Biochemist: The target is a bacterial toxin of the RelE/ParE family, from a type II toxin-antitoxin system: MSYTVTFTRHAAKALKALEKTTQKRILDALKTLAKEPRAPQHDVKKLKGGAGEYRLRVGDYRVIYTLTDSKLEVTVVDVAHRRDAYS

The starting minibinder has 92 residues: MKKLRLIRRIKSSDDIDEVLEEAREIMEEEGISEEMIERVLYYLREMIEEALEEGIEIEVYAEEMDGGDLVFHVEAVEDPDDFGYYVVAFKQ

Co-folded model of the target and the binder:
Amino acid sequence: MSYTVTFTRHAAKALKALEKTTQKRILDALKTLAKEPRAPQHDVKKLKGGAGEYRLRVGDYRVIYTLTDSKLEVTVVDVAHRRDAYS
Amino acid sequence: MKKLRLIRRIKSSDDIDEVLEEAREIMEEEGISEEMIERVLYYLREMIEEALEEGIEIEVYAEEMDGGDLVFHVEAVEDPDDFGYYVVAFKQ
Repeated sequence: MSYTVTFTRHAAKALKALEKTTQKRILDALKTLAKEPRAPQHDVKKLKGGAGEYRLRVGDYRVIYTLTDSKLEVTVVDVAHRRDAYS
Repeated sequence: MKKLRLIRRIKSSDDIDEVLEEAREIMEEEGISEEMIERVLYYLREMIEEALEEGIEIEVYAEEMDGGDLVFHVEAVEDPDDFGYYVVAFKQ
């Protein structure tokens, strides 16, 4: 059962600023994630800080999201270019 | 990439049902499944109601992505950084 994906205003603006091909890559990755959001095969890391945030990696970008299982919802809260300096 | 637009400014609850009916028609025309339509409409209603509870005037519009997926935008008119969402209707 696929989750519904929503974007906060901030994340939506960040996504809209990207080239269309990159937007499609991110949306396709989110479509795959939404089918089984807790499956272990996704390139996902749970973020520290108690906000329940996760990071999905898509190419050079990271997608920050939360999950609300009771609503079958993935809420994207940020889309940002991955920092190479921490490799 | 093709854009379909449903542009409606919403300041009161009186506009909600009309906006949701227009969103449904767009999703039906694009072949979005009834199950996905119902879930997207549920989230659109919640987002619109949240904005109205906060006294925020919003615009709702739709954008079509490659492959027929739809993105609905719920954006504050006067301060778009203050309140806004996308809701994605994935075409199966």

Where do they meet?

Structural biologist: All the structures and effects here are computed predictions, with no binding measurements behind them. Binder strand 4 pairs with the target strand carrying V5 and F7, and reaches helical target residues A12 and L15. Binder helix 2 lies against target T4, T6, K71 and E73. Each design mutates the template, meaning the best design so far.

Biochemist: Would G to I at position 84, with F to I at 90, help or hurt the interaction?

Structural biologist: G84, in strand 4, only grazes target T8 and R9, while loop residue F90 rests on target V5 and K31. The pair is predicted to help greatly, and becomes the template. I84 packs against target A12, K13 and K16, and I90 against target S2, K31, A34 and K35. Binder D66 gains a backbone hydrogen bond to target K31. Isoleucine plausibly fills space that glycine leaves empty, though either mutation could be responsible.

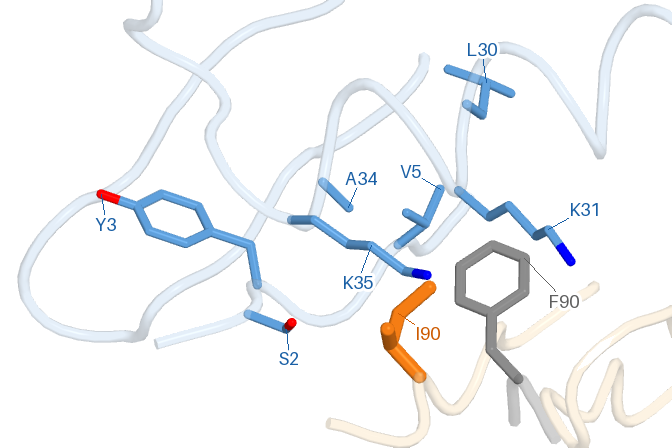
F to I at 90 near target K31, A34 and K35, with the old side chain gray, the new one orange and target residues blue. These views use one predicted model apiece and draw its polar contacts as dashes; a bond that most other predictions lack is treated as absent in the text.

Biochemist: How do you rate E to R at position 54?

Structural biologist: E54, in helix 2, forms a salt bridge with target R9. Very harmful to predicted binding. Arginine puts a positive charge beside R9, probably turning attraction into repulsion.

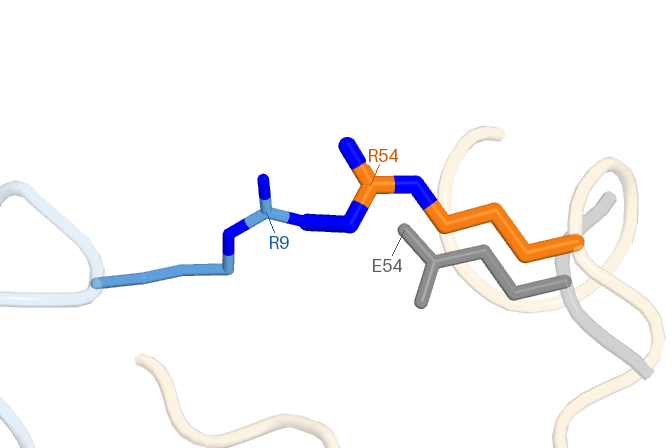
E to R at 54, beside target R9.

Biochemist: Does R to Y at position 39, with V to G at 87, cost any binding?

Structural biologist: R39, in helix 2, hydrogen-bonds to target T4 and the backbone of S2 and L72. V87, in strand 4, skims target T4 to T6. Yes, the predicted loss is large. The binder has no reliable placement, so there are no new contacts to interpret. Losing arginine's bonds or loosening the strand with glycine could each contribute.

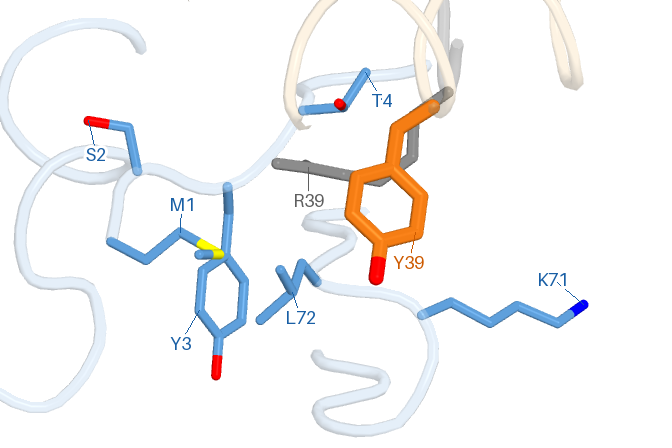
R to Y at 39, near target S2, T4 and L72.

Biochemist: Does E to D at position 75, with V to I at 88, tighten or loosen the complex?

Structural biologist: E75, in strand 3, makes a salt bridge with target K16. V88, in strand 4, touches target V5 and pairs with its backbone. The modelled complex loosens. Those contacts survive, and I88 also reaches target F7 and L27. Elsewhere, binder Y43 and Y85 lose packing, while Y61 and Y85 gain hydrogen bonds. The lost packing may outweigh the additions.

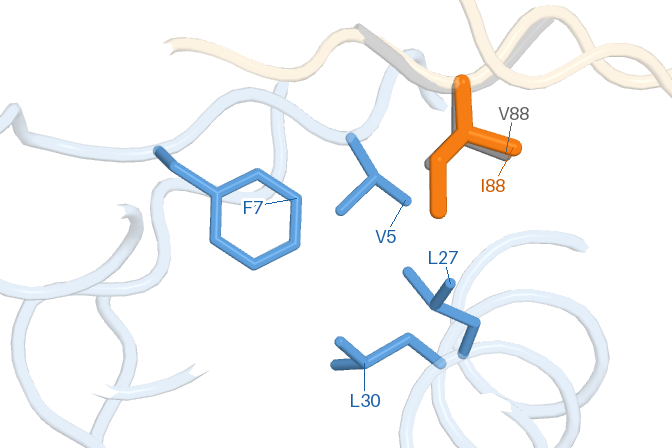
V to I at 88, near target V5, F7 and L27.

Biochemist: Is M to R at position 36, with Y to F at 86, a gain, a loss or neutral?

Structural biologist: M36, in helix 2, lies on target S2 and T4, and Y86, in strand 4, on target F7, A12 and L15. A large predicted loss. F86 keeps its partners and adds target K16, but R36 hardly reaches target S2, and binder R39 loses its bond to that residue's backbone. That suggests trouble in helix 2, without clearing F86.

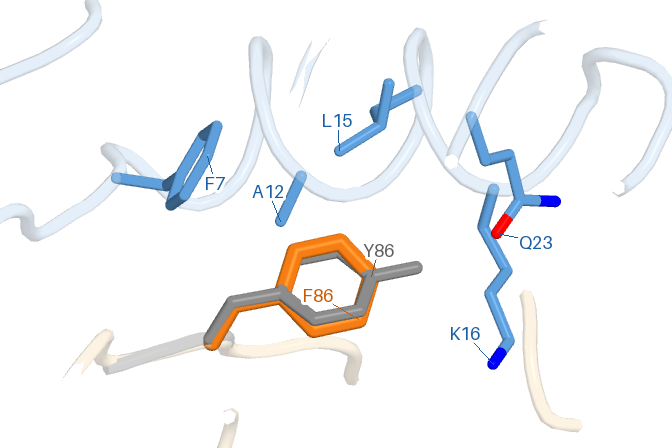
Y to F at 86, among target F7, A12, L15 and K16.

Biochemist: With E to G at position 54 and D to Q at 82, would the binder hold more firmly?

Structural biologist: Both engage target R9, E54 by its salt bridge and loop residue D82 by a backbone hydrogen bond. No, far less firmly, in the prediction. G54 makes no lasting contact, Q82 only brushes R9, and binder Y85 slips off it. The likely cost is releasing that arginine from several sides.

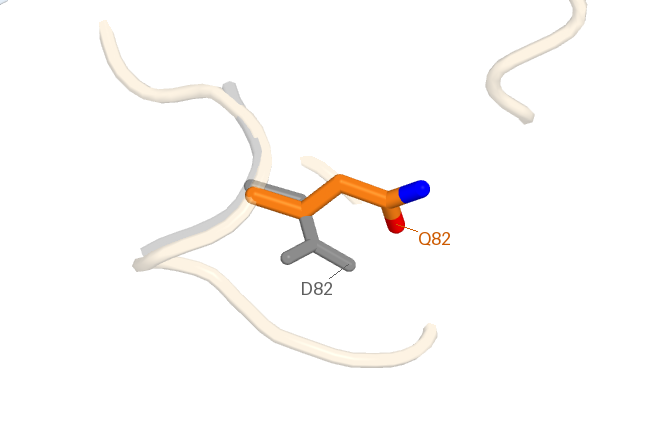
D to Q at 82, with no target residue near enough to be drawn.

Biochemist: Would F to Y at position 83 help or hurt?

Structural biologist: F83, in strand 4, leans on target R9. The mutation is predicted to hurt. Y83 leans on R9 too, so the contacts don't explain why the added hydroxyl is unwelcome.

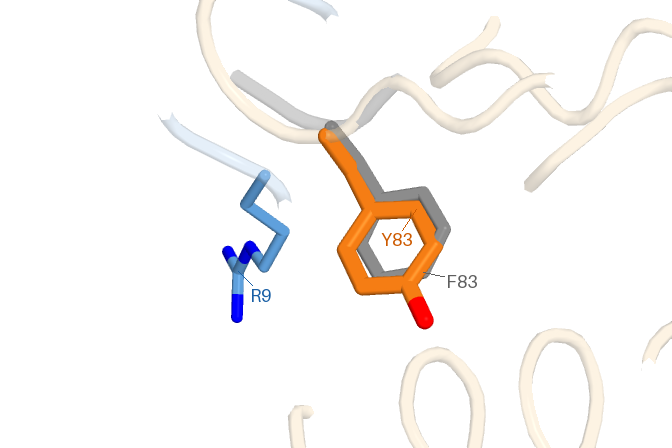
F to Y at 83, beside target R9.

Biochemist: Rate E to D at position 75 together with Q to V at 92.

Structural biologist: E75 pairs with target K16, and the terminal Q92 lightly touches target M1 and S2. Most likely very harmful to modelled binding. D75 keeps the salt bridge and V92 grazes S2. Binder Y61 gains a hydrogen bond to target K16, while binder Y85 leaves target T8. Both shifts also appear in the earlier D75 design, which casts suspicion on the shorter acid without isolating it.

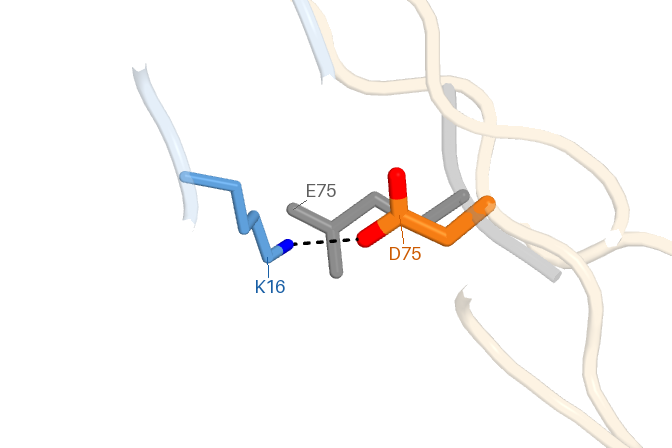
E to D at 75, beside target K16.

Biochemist: Does E to D at position 50, with I to M at 84, cost us anything?

Structural biologist: E50, in helix 2, makes another salt bridge with target R9, and I84 covers target A12, K13 and K16. Yes, much predicted binding is lost. M84 covers the same residues, but D50 has no stable contact. Aspartate, one carbon shorter, probably cannot reach R9, although methionine may also contribute.

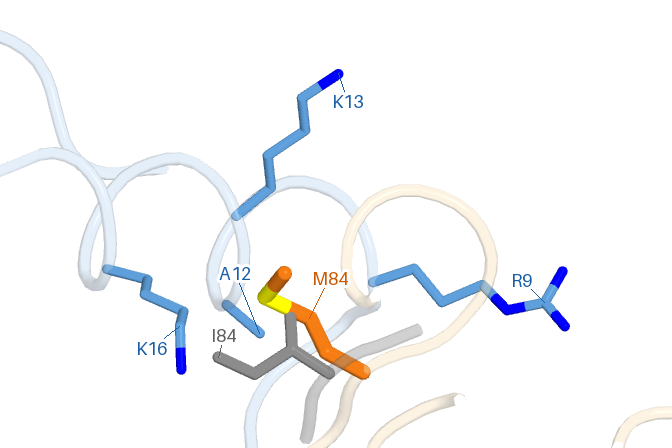
I to M at 84, near target A12, K13 and K16.

Biochemist: Does Y to F at position 43, with V to Y at 88, tighten or loosen the complex?

Structural biologist: Y43, in helix 2, sits on target T4, T6 and E73, hydrogen-bonding to E73. V88 contacts target V5. The modelled complex tightens, and both mutations join the template. F43 gives up the hydrogen bond but adds packing with target K71. Y88 keeps the strand pairing, extends to target L27 and K31, and hydrogen-bonds to the L27 backbone. This wider coverage seems to outweigh contacts lost by binder D66, Y85 and I90.

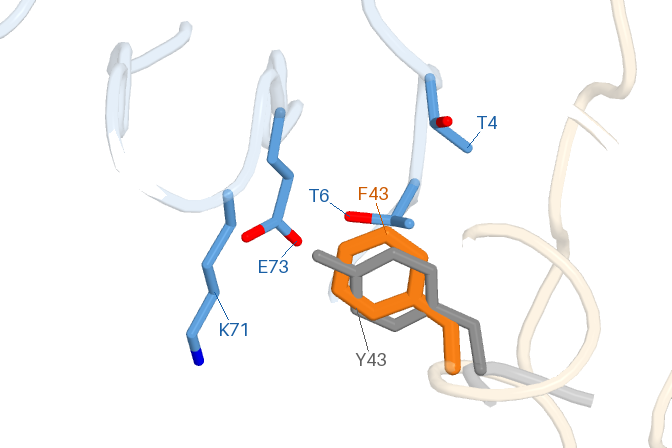
Y to F at 43, among target T4, T6, K71 and E73.

Biochemist: Label I to L at position 90 as gain, loss or neutral.

Structural biologist: In this template, I90 rests against target K31. A predicted loss. L90 rests there as well, so the contacts offer no explanation; the different branching may fit less well.

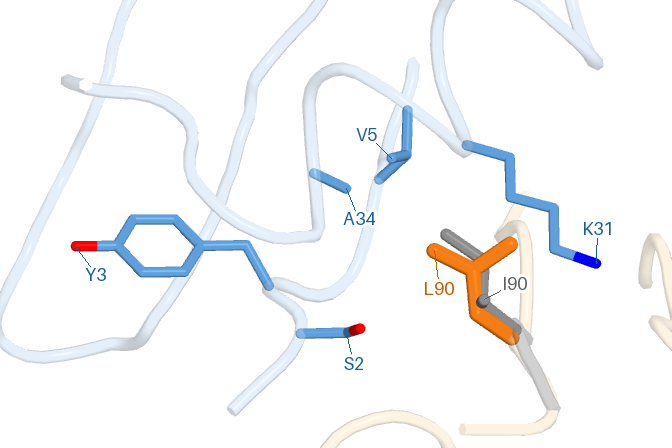
I to L at 90, near target V5, K31 and A34.

Biochemist: With R to N at position 39, would the binder hold on more firmly?

Structural biologist: R39 now hydrogen-bonds to target T4 and the S2 backbone, and touches target L72. Yes, the predicted hold is firmer, and N39 enters the template. It keeps the T4 bond and bonds to the backbone of target K71 and L72, although binder E75 loses its salt bridge. A compact amide, which both donates and accepts hydrogen bonds, probably suits that backbone.

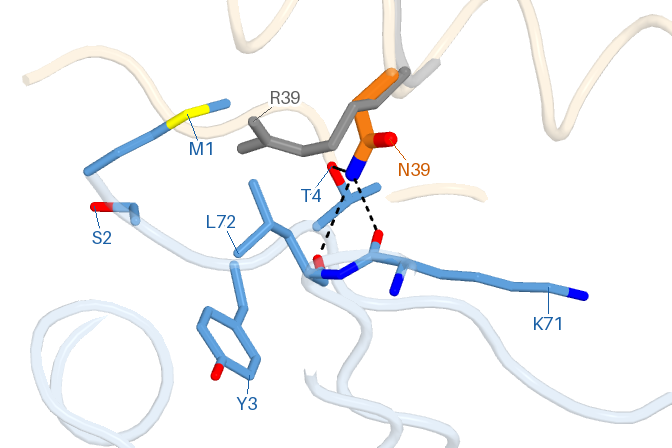
R to N at 39, near target T4, K71 and L72.

Biochemist: Would E to A at position 54, with F to Y at 83, help or hurt?

Structural biologist: E54 pairs with the charge of target R9 while F83 packs against it. Hurt, according to the prediction. Y83 stays on R9, but A54 loses contact, and binder E50 loses its bridge too. A new salt bridge from binder D81 to target K16 apparently cannot compensate. Y83 is unfavorable alone, so alanine cannot take all the blame.

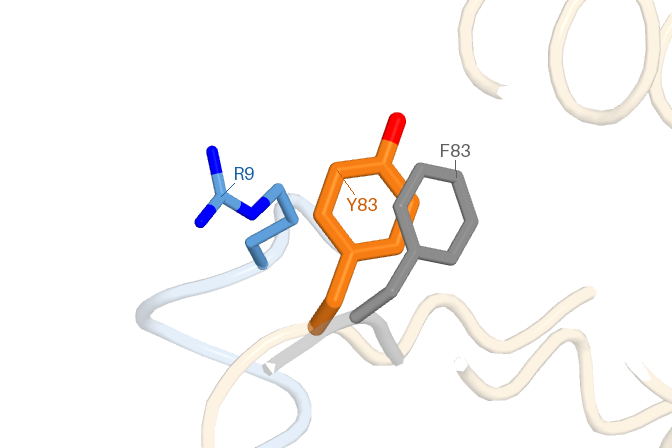
F to Y at 83, next to target R9.

Biochemist: How would you rate E to L at position 54, with I to Y at 84?

Structural biologist: E54 bridges to target R9, and I84 spans target A12, K13 and K16. The pair is expected to be very harmful. L54 scarcely meets R9, and Y84 drops K16 while bonding to the K13 backbone. Binder N39 also loses its hydrogen bonds. The missing charge, a bulky ring shifting the binder, or both could be responsible.

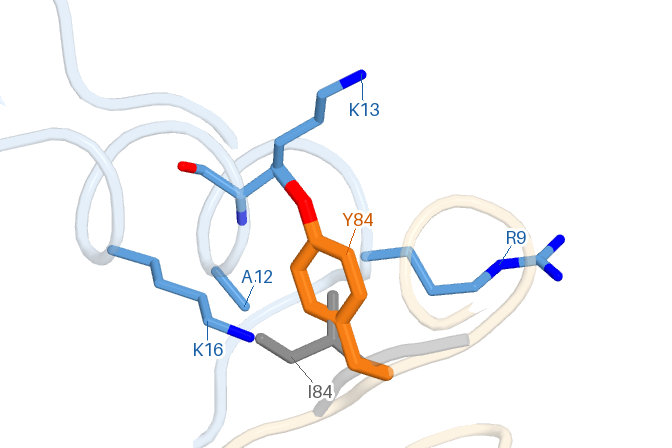
I to Y at 84, near target A12, K13 and K16.

Biochemist: Does D to A at position 81, with I to S at 84, cost any binding?

Structural biologist: Loop residue D81 touches target K13, part of the patch that I84 covers. Yes, predicted binding falls sharply. A81 only brushes K13, and S84 only skims target T8, R9 and A12. Binder E75 regains its salt bridge, but the smaller side chains probably leave too much of the target helix uncovered.

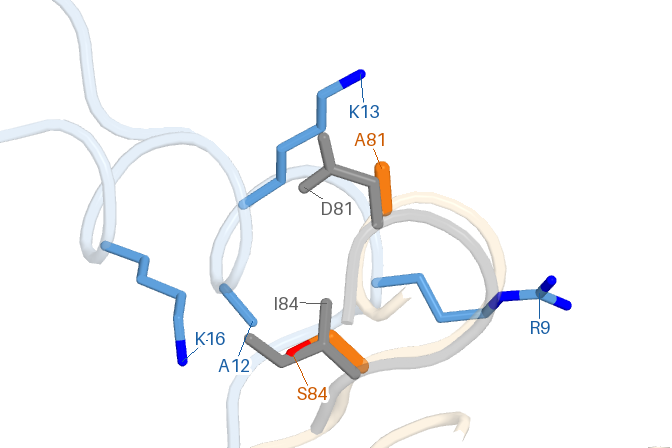
I to S at 84 and D to A at 81, near target R9, A12, K13 and K16.

Biochemist: Does F to Y at position 43 tighten or loosen the complex?

Structural biologist: F43 lies across target T4, T6, K71 and E73. The modelled complex loosens. Y43 recovers its hydrogen bond to E73 but leaves K71, and binder N39 loses its bonds to target T4, K71 and L72. This single mutation shows that phenylalanine is preferred in this template, perhaps because accommodating the hydroxyl shifts helix 2.

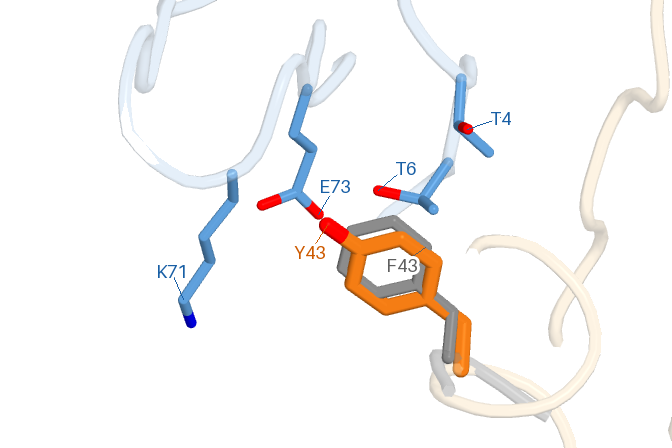
F to Y at 43, among target T4, T6, K71 and E73.

Biochemist: Is Q to E at position 92 a gain, a loss or neutral?

Structural biologist: Q92 now hydrogen-bonds to target S2. Predicted binding is about the same, so the template keeps glutamine. E92 retains that bond and adds one to the S2 backbone, which may be worth little between two chain ends.

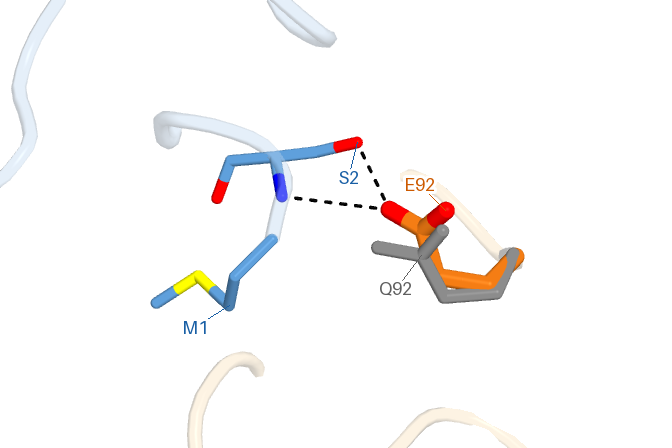
Q to E at 92, beside target M1 and S2.

Biochemist: Which design is best overall?

Structural biologist: The one carrying N39, F43, I84, Y88 and I90. It is predicted to bind far better than the start, with a confidently modelled interface: MKKLRLIRRIKSSDDIDEVLEEAREIMEEEGISEEMIENVLYFLREMIEEALEEGIEIEVYAEEMDGGDLVFHVEAVEDPDDFIYYVYAIKQ

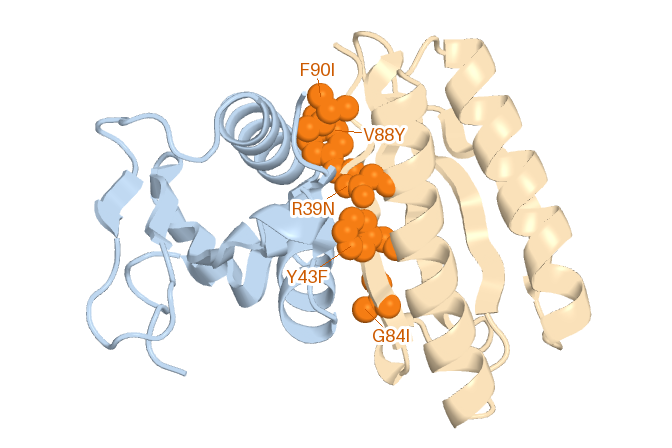
The whole final complex, with the target pale blue, the binder pale orange and side chains that differ from the start as orange spheres.

Biochemist: So what does this target want from a binder?

Structural biologist: The predictions favor a paired strand, with binder Y86 and Y88 bonding to the backbone of target F7 and V5 and laying their rings against neighboring helical residues. They favor isoleucine at 84 over target A12, K13 and K16, although neither I84 nor Y88 is assessed alone. At 90, against target K31, isoleucine does better than leucine.

Target R9 appears to want long acidic side chains at binder 50 and 54, with phenylalanine at 83. Around target T4 and K71, the preference is for asparagine at 39 and phenylalanine at 43.

The predictions argue against a positive charge at 54 and added hydroxyls at 43 or 83. Less certainly, because the mutations come in pairs, they discourage shortening or removing the acids around target R9, replacing I84, or putting glycine in the paired strand. An extra hydrogen bond is no guarantee of better predicted binding, especially when nearby contacts are lost.